# Antibody Fv designs against phosphoribosylglycinamide formyltransferase

Target, phosphoribosylglycinamide formyltransferase: MSLRVAILLSGSGSNMAALADSMTGLHPARPCLVLSNVPGAGGLERAAERDIPTATVDHRPFKGDRAAFEAALQDRLVEAAPDLVCLAGFIRILTAPFIASWEGRMLNIHPSLLPKYRGLDTHARALAAGDIEAGCTVHEVTAELDDGPILGQARVPIRPGDTPDSLAARVLKAEHELYPSVLRRVAEGERSPLLLG

Starting Fv (heavy chain H:, light chain L:, each numbered sequentially; target residues take no prefix): VH: QVQLQQSGPELVRPGVSVKISCKGSGHTSRYSEMHWVRQSHVKSLEWIGVIHIFVEVTNYNQRFKGKATMTVDKSSSTAYLELARLTSEDSAIYYCSRIETDGDVAMEYWGQGTTLTVSS VL: DIMLTQSPLSLPVSLGDQASISCRSSQGLTLSSGVTPLEWYLQKPGQSPKLLIYKVSNRFSGVPDRFSGSGSGTDFILKISRVEAEDLGVYYCFQPLQTQLTFGGGTKLEIK

Predicted structure:
């Protein structure tokens, strides 16, 4: 049977759409849930349009009680019974106990050529540093922010006159190619890094 | 110390629009969300809406759809509330409020309030 | 919309008294997760509101333990075990359910 993939997001869901659209035909995986911590995130509607079950676990009522939020999140994940969890623009930083529950089964995409530019504002930081290339990285999630085994990277040129927004758009297009490619490889049992560009 | 600074009081005629700003000193986390609330002697506190700053997703109270527009400028950490077609019923103190979560600690911040007076 | 009705509207007290403030919801507030996200705020004179209690009974950071919240279903109570001068102001209950967020009408805690 196909691997069951849950996709977690907080925003528009463009990476979720790319992942979902790639999981067709004889693909070794299929989407089983799209979940957001933000009510009304665009990705929820995009998932519903694709007949993928959706869920919302609003983080707001929990304030700083991360454990209670993650328990609610875990309940929805366990109900869907995914084999693999893909973070695709999910903005909540997950605790070590939560990540341990999914050890080896949780992926993330980060908009930099890790280990460069962990954290936020990656495109602005790459431009300010005078870099000639940027890109994105798909990696396994560990307790260290943006610091797990690399499963793939895609390199993207930085062009004269780029702004953070223009660079972000170019990198996002590469993300839409990289993440589905890595997902297929992981679903086929391949964990060696895929390099594009 | 982190504080939210709102733009100053406004006295306006009916029918015009106004844009209230709310700016925080310090860094905005990826979890930042900005709520807008108004307070009048008639209806007391009313929630207007929330904008999730990093992903720019908005949720509006139905009563304020078409009246209120929330935006954010992430580069300046400034949130805006625009109010259209003002009437005397829109006279109130308008507050912004932000919850920041950093690890297991949550911090709540409120602006000082912006008094809006719409002449009758 | 979910209506939150507070009582009393005004609660005169002496310093050191126990105070109780009621909030009734027009419908149950429990999310599918089992969490009931009822909150309490205090607005002191001339100040912005401040969060006191979330999830019915959890005190927010820095809130003294003389504040306690309780309740279930549609009926909720905020208690102050020993009122201090700094506790005077208007108390609001609040519900942050996904579709529409609403405040109660307020209860003014004031000196007799």
């Amino acid at each position: 049977m196909s691997l069951r993939v849950a996709i977690l997001l907080s925003g528009s869901g463009s990476n979720m759409a790319a992942l979902a659209d790639s999981m067709t035909g004889l693909h070794p995986a299929r989407p089983c849930l799209v979940l957001s911590n933000v009510p009304g995130a665009g990705g929820l509607e995009r998932a519903a349009e694709r007949d993928i079950p959706t869920a919302t676990v609003d983080h707001r009522p929990f304030k700083g009680d991360r454990a209670a939020f993650e328990a609610a999140l875990q309940d929805r994940l366990v109900e869907a019974a995914p084999d693999l969890v893909c973070l695709a623009g999910f903005i909540r930083i997950l605790t070590a106990p939560f990540i341990a529950s999914w050890e080896g089964r949780m992926l993330n995409i980060h908009p930099s050529l890790l280990p460069k530019y962990r954290g936020l504002d990656t495109h602005a930081r790459a431009l300010a540093a005078g870099d000639i290339e940027a890109g994105c990285t798909v990696h396994e999630v560990t307790a260290e922010l943006d610091d797990g085994p690399i499963l793939g990277q895609a390199r993207v040129p930085i062009r004269p006159g780029d702004t953070p927004d223009s660079l972000a758009a170019r990198v996002l297009k590469a993300e839409h190619e990289l993440y589905p490619s890595v997902l297929r490889r992981v679903a086929e049992g391949e964990r060696s890094p895929l390099l594009l560009g | 110390q982190v504080q939210l600074q709102q733009s100053g009081p406004e006295l306006v005629r009916p029918g015009v629009s106004v844009k209230i700003s709310c700016k925080g000193s310090g860094h905005t986390s990826r979890y930042s969300e900005m709520h807008w609330v108004r307070q009048s002697h008639v209806k007391s506190l009313e929630w207007i809406g929330v904008i999730h700053i990093f992903v720019e997703v908005t949720n509006y109270n139905q009563r304020f759809k078409g009246k209120a527009t929330m935006t954010v400028d992430k580069s300046s950490s400034t949130a805006y509330l625009e109010l259209a077609r003002l009437t005397s019923e829109d006279s109130a103190i308008y507050y912004c409020s932000r919850i920041e979560t950093d690890g297991d600690v949550a911090m709540e911040y409120w602006g000082q309030g912006t008094t809006l007076t719409v002449s009758s | 919309d979910i209506m939150l009705t507070q009582s009393p509207l005004s609660l005169p007290v002496s310093l050191g008294d126990q105070a109780s403030i009621s909030c009734r919801s027009s419908q149950g507030l429990t999310l599918s997760s089992g969490v009931t996200p009822l909150e309490w705020y205090l607005q002191k004179p001339g100040q912005s509101p401040k969060l006191l209690i979330y999830k019915v009974s959890n005190r927010f950071s820095g809130v003294p333990d003389r504040f306690s919240g309780s309740g279930s279903g549609t009926d909720f109570i905020l208690k102050i075990s020993r009122v201090e001068a700094e506790d005077l102001g208007v108390y609001y209950c609040f519900q942050p359910l996904q579709t529409q967020l609403t405040f109660g009408g307020g209860t003014k805690l004031e000196i007799k």

All structures and binding outcomes here are computed, and none has been measured.

## Heavy-chain CDR1 and its neighbours

Following H:Glu33→Asn + H:Gly103→Glu, the complex shows severely impaired predicted binding compared with the starting design, which serves as the reference. In the reference, H:Glu33 in CDR-H1 lies against the target's Arg60, and H:Gly103 in CDR-H3 just grazes Arg66. The mutant cannot be placed reliably on the target, so there are no new contacts to read. Asparagine removes length and negative charge beside an arginine, while glutamate adds bulk and limits the backbone freedom that glycine allows. Either could be responsible, and neither is kept.

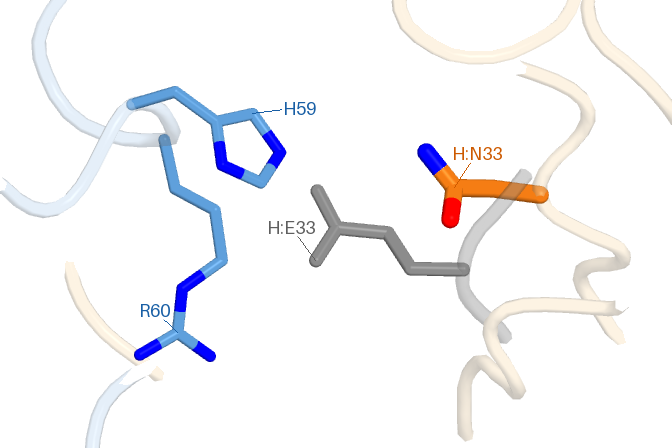
H:Glu33→Asn beside target His59 and Arg60, with the old side chain in gray, the new one in orange and target residues in blue. In every panel, a dashed line is a polar contact in that particular model; the description keeps to bonds found in a majority of the models.

Engineered into the reference, H:Glu33→Thr is predicted to loosen binding drastically. Again the model finds no dependable pose, and this time position 33 alone is enough to cause it. Threonine is short, neutral and branched near the backbone, so it probably cannot replace a long acidic side chain resting on Arg60. The glutamate stays.

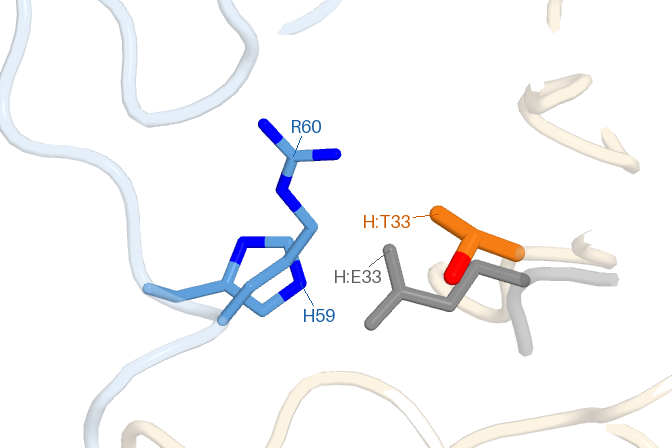
H:Glu33→Thr laid onto the reference pose, with target His59 and Arg60.

## CDR-H2 and the light-chain framework

H:Val57→Met sends predicted binding sharply downward. The valine, in CDR-H2, sits against Val38 and Ala41 in a target loop, whereas the methionine mutant has no trustworthy pose. Both residues are hydrophobic, which suggests a problem of shape: a compact side chain suits this shallow-looking contact, and a longer, flexible one may not fit. The change is dropped.

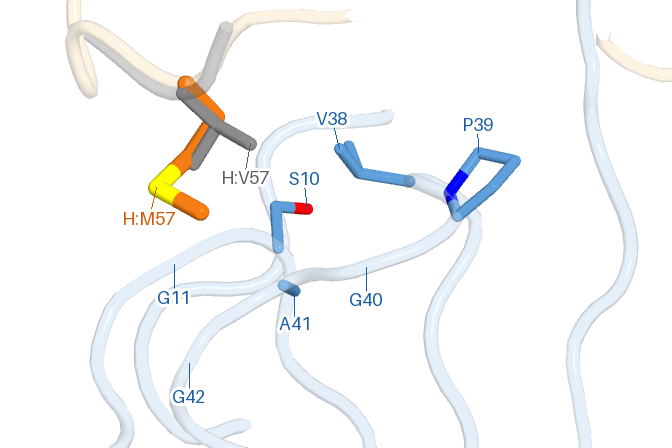
H:Val57→Met with target Ser10, Gly11 and the stretch from Val38 to Gly42.

For L:Tyr54→Ile, predicted binding is lower. This framework tyrosine leans on the target's Lys63, but isoleucine makes no lasting contact. L:Pro37 and L:Lys55 move against Lys63, and H:Arg30 gains a hydrogen bond to the Ile91 backbone. Meanwhile L:Val35 leaves Phe62, and L:Lys55 loses its salt bridge to Asp65. An aromatic ring offers a lysine a broad surface to lie on, and the shorter isoleucine apparently cannot supply one. The reference is unchanged.

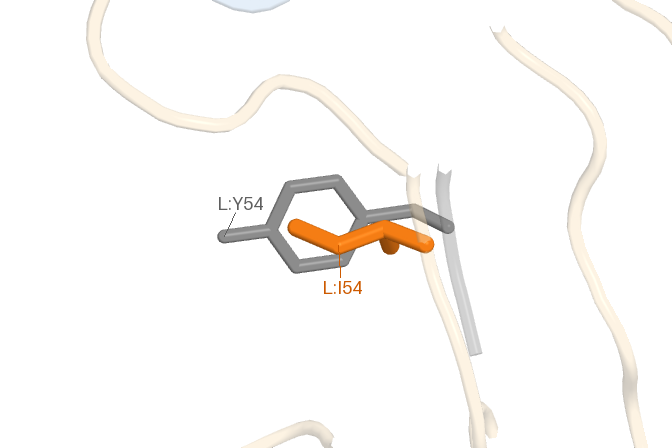
L:Tyr54→Ile with the old binder laid onto the new pose and no target residue near enough to draw.

## Heavy-chain contacts with the target's arginines and Ile91

Following H:Glu33→Asp + H:Phe54→Leu, modelled binding is heavily impaired. The contacts of H:Glu33 with Arg60 and of H:Phe54 with Ile91 give way to a complex with no reliable pose. Aspartate keeps the charge but shortens the side chain, and leucine stays hydrophobic but gives up the ring. Every replacement tried at H:33 is shorter than glutamate, so reach may matter there, although the leucine could also account for this result. Neither change is carried forward.

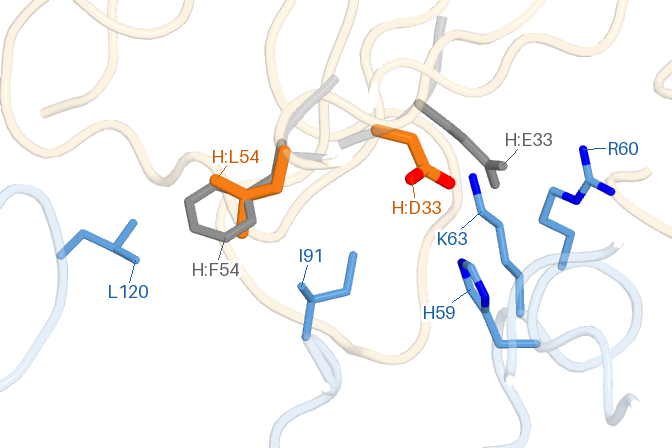
H:Glu33→Asp + H:Phe54→Leu with target His59, Arg60, Lys63, Ile91 and Leu120.

Introduced into the reference, H:His52→Trp + H:Asp104→Asn is expected to weaken binding greatly. H:His52 in CDR-H2 touches Val38, and H:Asp104 in CDR-H3 forms a salt bridge with Arg66. The mutant yields no credible placement. Tryptophan may crowd the space around the histidine, and asparagine cannot pair charges with an arginine, but the two effects cannot be separated. Both are discarded.

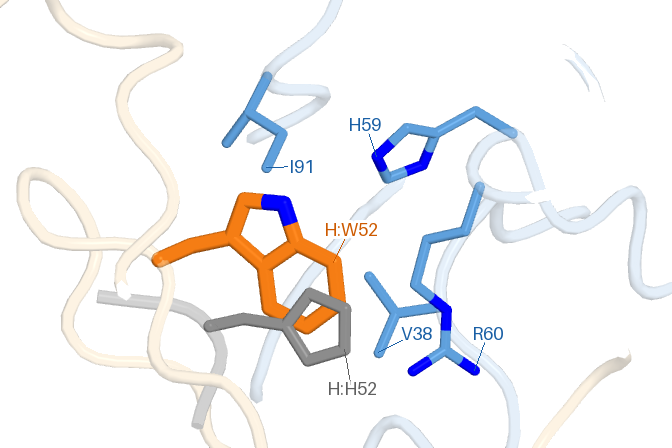
H:His52→Trp with target Val38, His59, Arg60 and Ile91.

## The CDR3 loops and the target's Pro61–Arg66 stretch

With H:Ala106→Ile, predicted binding moves upward. Like the alanine, the isoleucine in CDR-H3 rests on Lys63, and L:Ser33 now meets Phe62 as well. A lysine has a long nonpolar stem beneath its charged tip, and the larger hydrophobic residue plausibly covers more of it. This mutant becomes the reference.

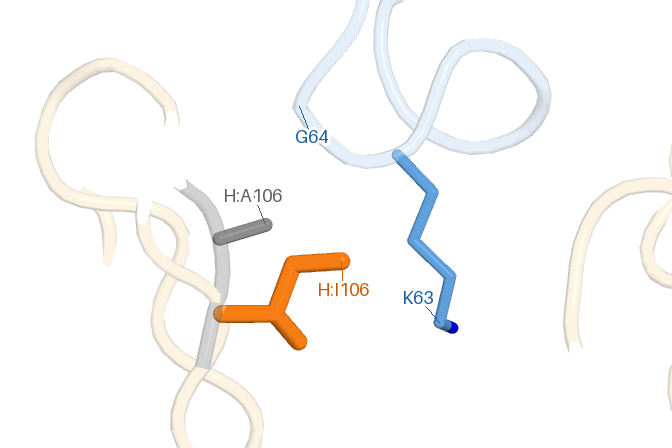
H:Ala106→Ile with target Lys63 and Gly64.

For L:Leu97→Ile, computed binding is about steady. Either isomer in this CDR-L3 position lies against Pro61, as might be expected from their similar size and chemistry. Elsewhere, H:Asp104 gains a hydrogen bond to the Arg66 backbone, H:Ile106 reaches Gly64, and L:Thr99 meets Pro39. These additions bring no clear advantage, so leucine is retained.

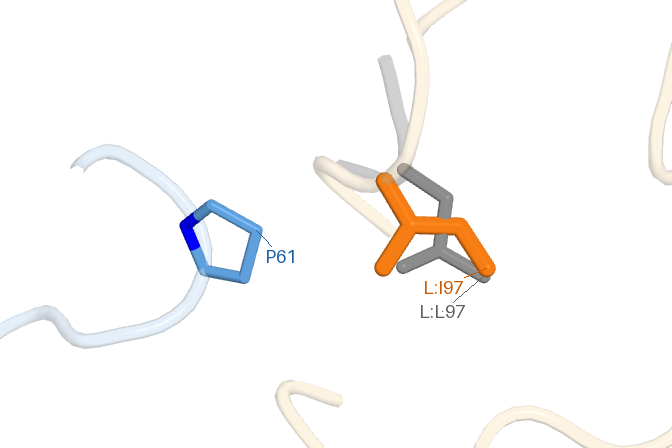
L:Leu97→Ile with target Pro61.

## Contacts near Ile91, Arg92 and Pro61

Following H:Val55→Ser + L:Leu97→Tyr, the complex shows essentially unchanged predicted binding. H:Val55 in CDR-H2 fits against Ser10, Gly11 and Ile91, which the smaller serine only brushes. The tyrosine likewise makes only glancing contact with Pro61, where leucine sits firmly.

H:Thr101 gains contact with His59 and H:Ile106 with Gly64, and H:Asp104 bonds to the Arg66 backbone. Hydrogen bonds from H:Tyr31 to the Ile93 backbone and from H:Thr101 to Arg92 disappear, as does the contact of L:Tyr54 with Lys63. Gains and losses may cancel, or close packing at the two changed sites may matter little. The reference stays as it is.

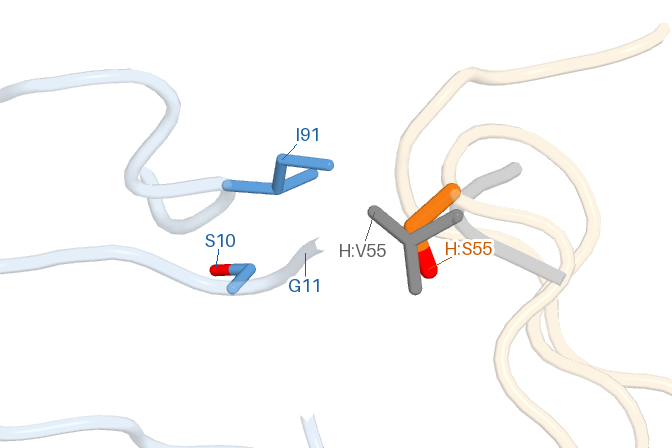
H:Val55→Ser with target Ser10, Gly11 and Ile91.

Built into the reference, H:Thr101→Asp tightens predicted binding. The threonine, in CDR-H3, hydrogen-bonds to Arg92. The aspartate lies against Lys63, hydrogen-bonds to the Gly64 backbone, and holds Arg92 through its own backbone. Further along the loop, H:Gly103 gains backbone-to-backbone hydrogen bonds with Asp65 and Arg66, and H:Asp104 forms the salt bridge to Arg66 seen in the starting design.

In exchange, H:Tyr31 lets go of Ile93, and L:Glu39 no longer packs against Lys63. A short carboxylate is a good acceptor for a backbone amide and suits these basic surroundings, so it probably helps align CDR-H3 with the target loop. This mutant is the new reference.

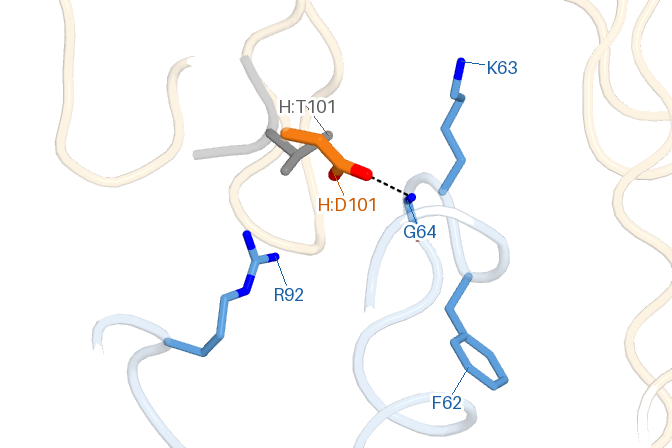
H:Thr101→Asp with target Phe62, Lys63, Gly64 and Arg92.

## Around Arg60, Pro61 and Lys63

L:Leu31→Phe shifts predicted binding in neither direction to any real extent. Leucine and phenylalanine in this CDR-L1 position both sit against Pro61 and Phe62, and the mutant adds a hydrogen bond from L:Lys55 to the Lys63 backbone. The patch seems to accept an aliphatic or an aromatic partner without rewarding the extra size. Leucine remains.

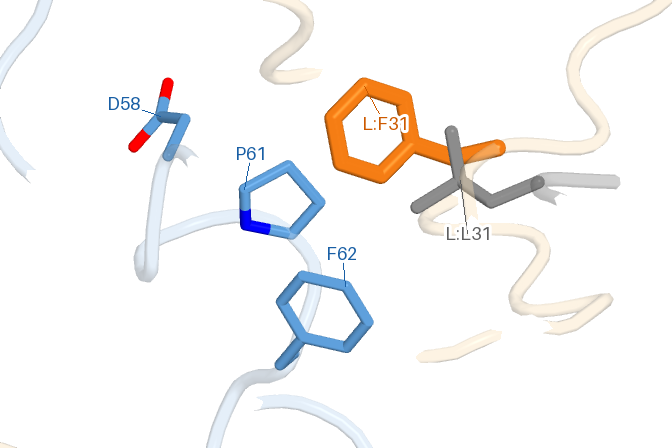
L:Leu31→Phe with target Asp58, Pro61 and Phe62.

For H:Ile99→Thr + L:Pro96→Ile, predicted binding is higher. Position H:99 in CDR-H3 has no consistent target contact with either residue. In CDR-L3, the proline hardly reaches Pro61, whereas the isoleucine settles against both Arg60 and Pro61. H:Glu33 now forms a salt bridge with Arg60, H:Asn59 hydrogen-bonds to the same arginine, and H:His52 moves from Val38 to Ile91.

The isoleucine may steady Arg60 for its polar partners. The threonine could also act indirectly by reshaping the base of CDR-H3, so the credit belongs to the pair. Both changes enter the reference.

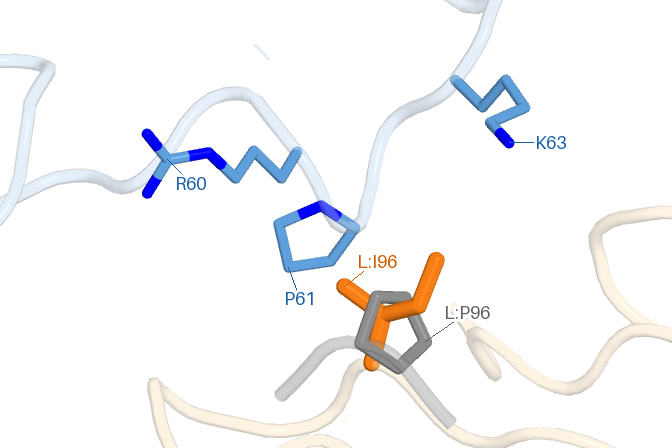
L:Pro96→Ile with target Arg60, Pro61 and Lys63.

Following L:Pro37→Phe, the complex shows badly impaired modelled binding. The proline in CDR-L1 rests on the target's Pro61, and with phenylalanine no convincing pose emerges. The large ring may collide with the target, or the binder loop may need proline's rigidity. The change is not kept.

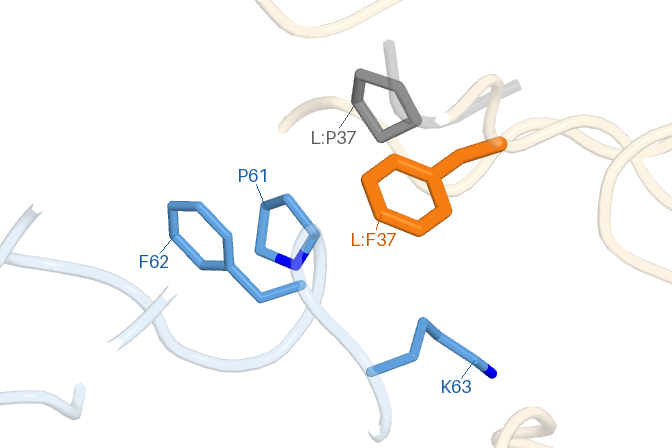
L:Pro37→Phe with target Pro61, Phe62 and Lys63.

Engineered into the reference, H:Asp101→Gln + L:Thr99→Asp loosens predicted binding by a wide margin. Glutamine keeps none of the aspartate's contacts with Lys63, Gly64 and Arg92, while position L:99 in CDR-L3 touches Pro39 with either residue. H:Glu33 loses both its packing and its salt bridge with Arg60, and H:His52 leaves Ile91. New contacts of H:Arg30 with Ile91 and H:Tyr31 with Ile93 do not compensate.

The longer, neutral glutamine is a plausible cause, since threonine and aspartate, both short, engage the target from this position. A new charge beside the nonpolar Pro39 could also contribute. The reference keeps both of its residues.

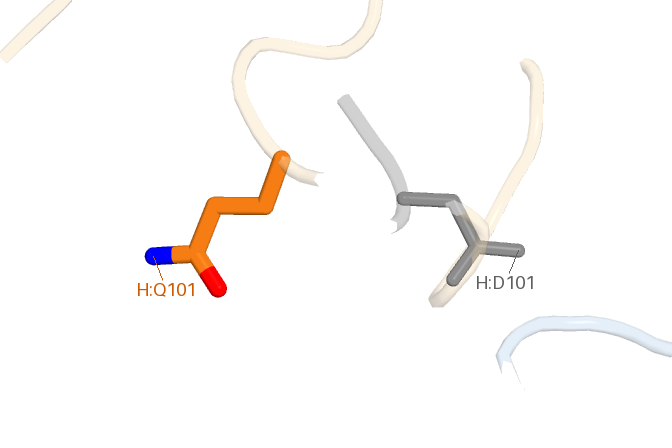
H:Asp101→Gln with the old binder laid onto the new pose and no target residue near enough to draw.

## The whole interface

The best design overall carries H:Ile99→Thr + H:Thr101→Asp + H:Ala106→Ile + L:Pro96→Ile. It is predicted to bind far better than the starting Fv, and its interface is modelled with confidence.

Sequence of this design: VH: QVQLQQSGPELVRPGVSVKISCKGSGHTSRYSEMHWVRQSHVKSLEWIGVIHIFVEVTNYNQRFKGKATMTVDKSSSTAYLELARLTSEDSAIYYCSRTEDDGDVIMEYWGQGTTLTVSS VL: DIMLTQSPLSLPVSLGDQASISCRSSQGLTLSSGVTPLEWYLQKPGQSPKLLIYKVSNRFSGVPDRFSGSGSGTDFILKISRVEAEDLGVYYCFQILQTQLTFGGGTKLEIK

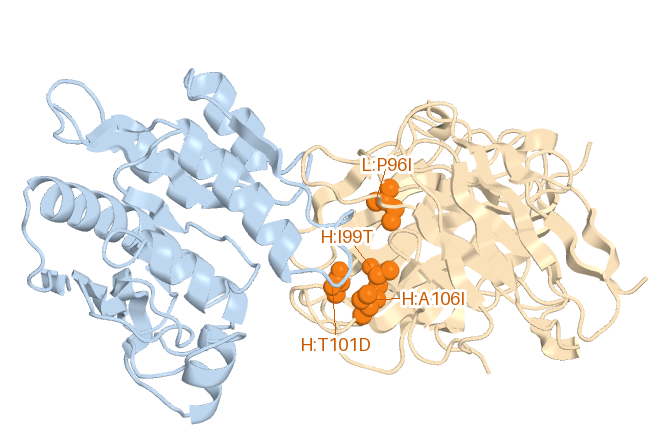
The whole complex, with the target in pale blue, the binder in pale orange and side chains that differ from the start as orange spheres.

## What the target wants

The predictions favor a binder that surrounds the target's Arg60–Arg66 stretch with acidic and hydrophobic side chains. Arg60 prefers the long glutamate at H:33, supported by H:Asn59 and L:Ile96, though that isoleucine is only tested together with H:Thr99. Lys63 takes a substantial hydrophobic residue at H:106, an aromatic ring at L:54, and salt bridges from L:Glu39 and H:Glu108. A short aspartate at H:101 engages the Gly64 backbone, while H:Asp104 pairs with Arg66 and L:Lys55 with Asp65.

Compact residues are favored at L:Pro37, against Pro61, and at H:Val57, against Val38 and Ala41. H:Arg30, H:His52, H:Phe54 and H:Val55 cover the Ile91 region. There is latitude at L:31 and L:97, and apparently at H:55, but no predicted gain from the alternatives tried.

The models argue against shortening H:Glu33, enlarging H:Val57 or L:Pro37, and removing the ring of L:Tyr54. Glutamate at H:103, leucine at H:54, tryptophan at H:52, asparagine at H:104, glutamine at H:101 and aspartate at L:99 also warrant caution, though each fares badly only as part of a pair.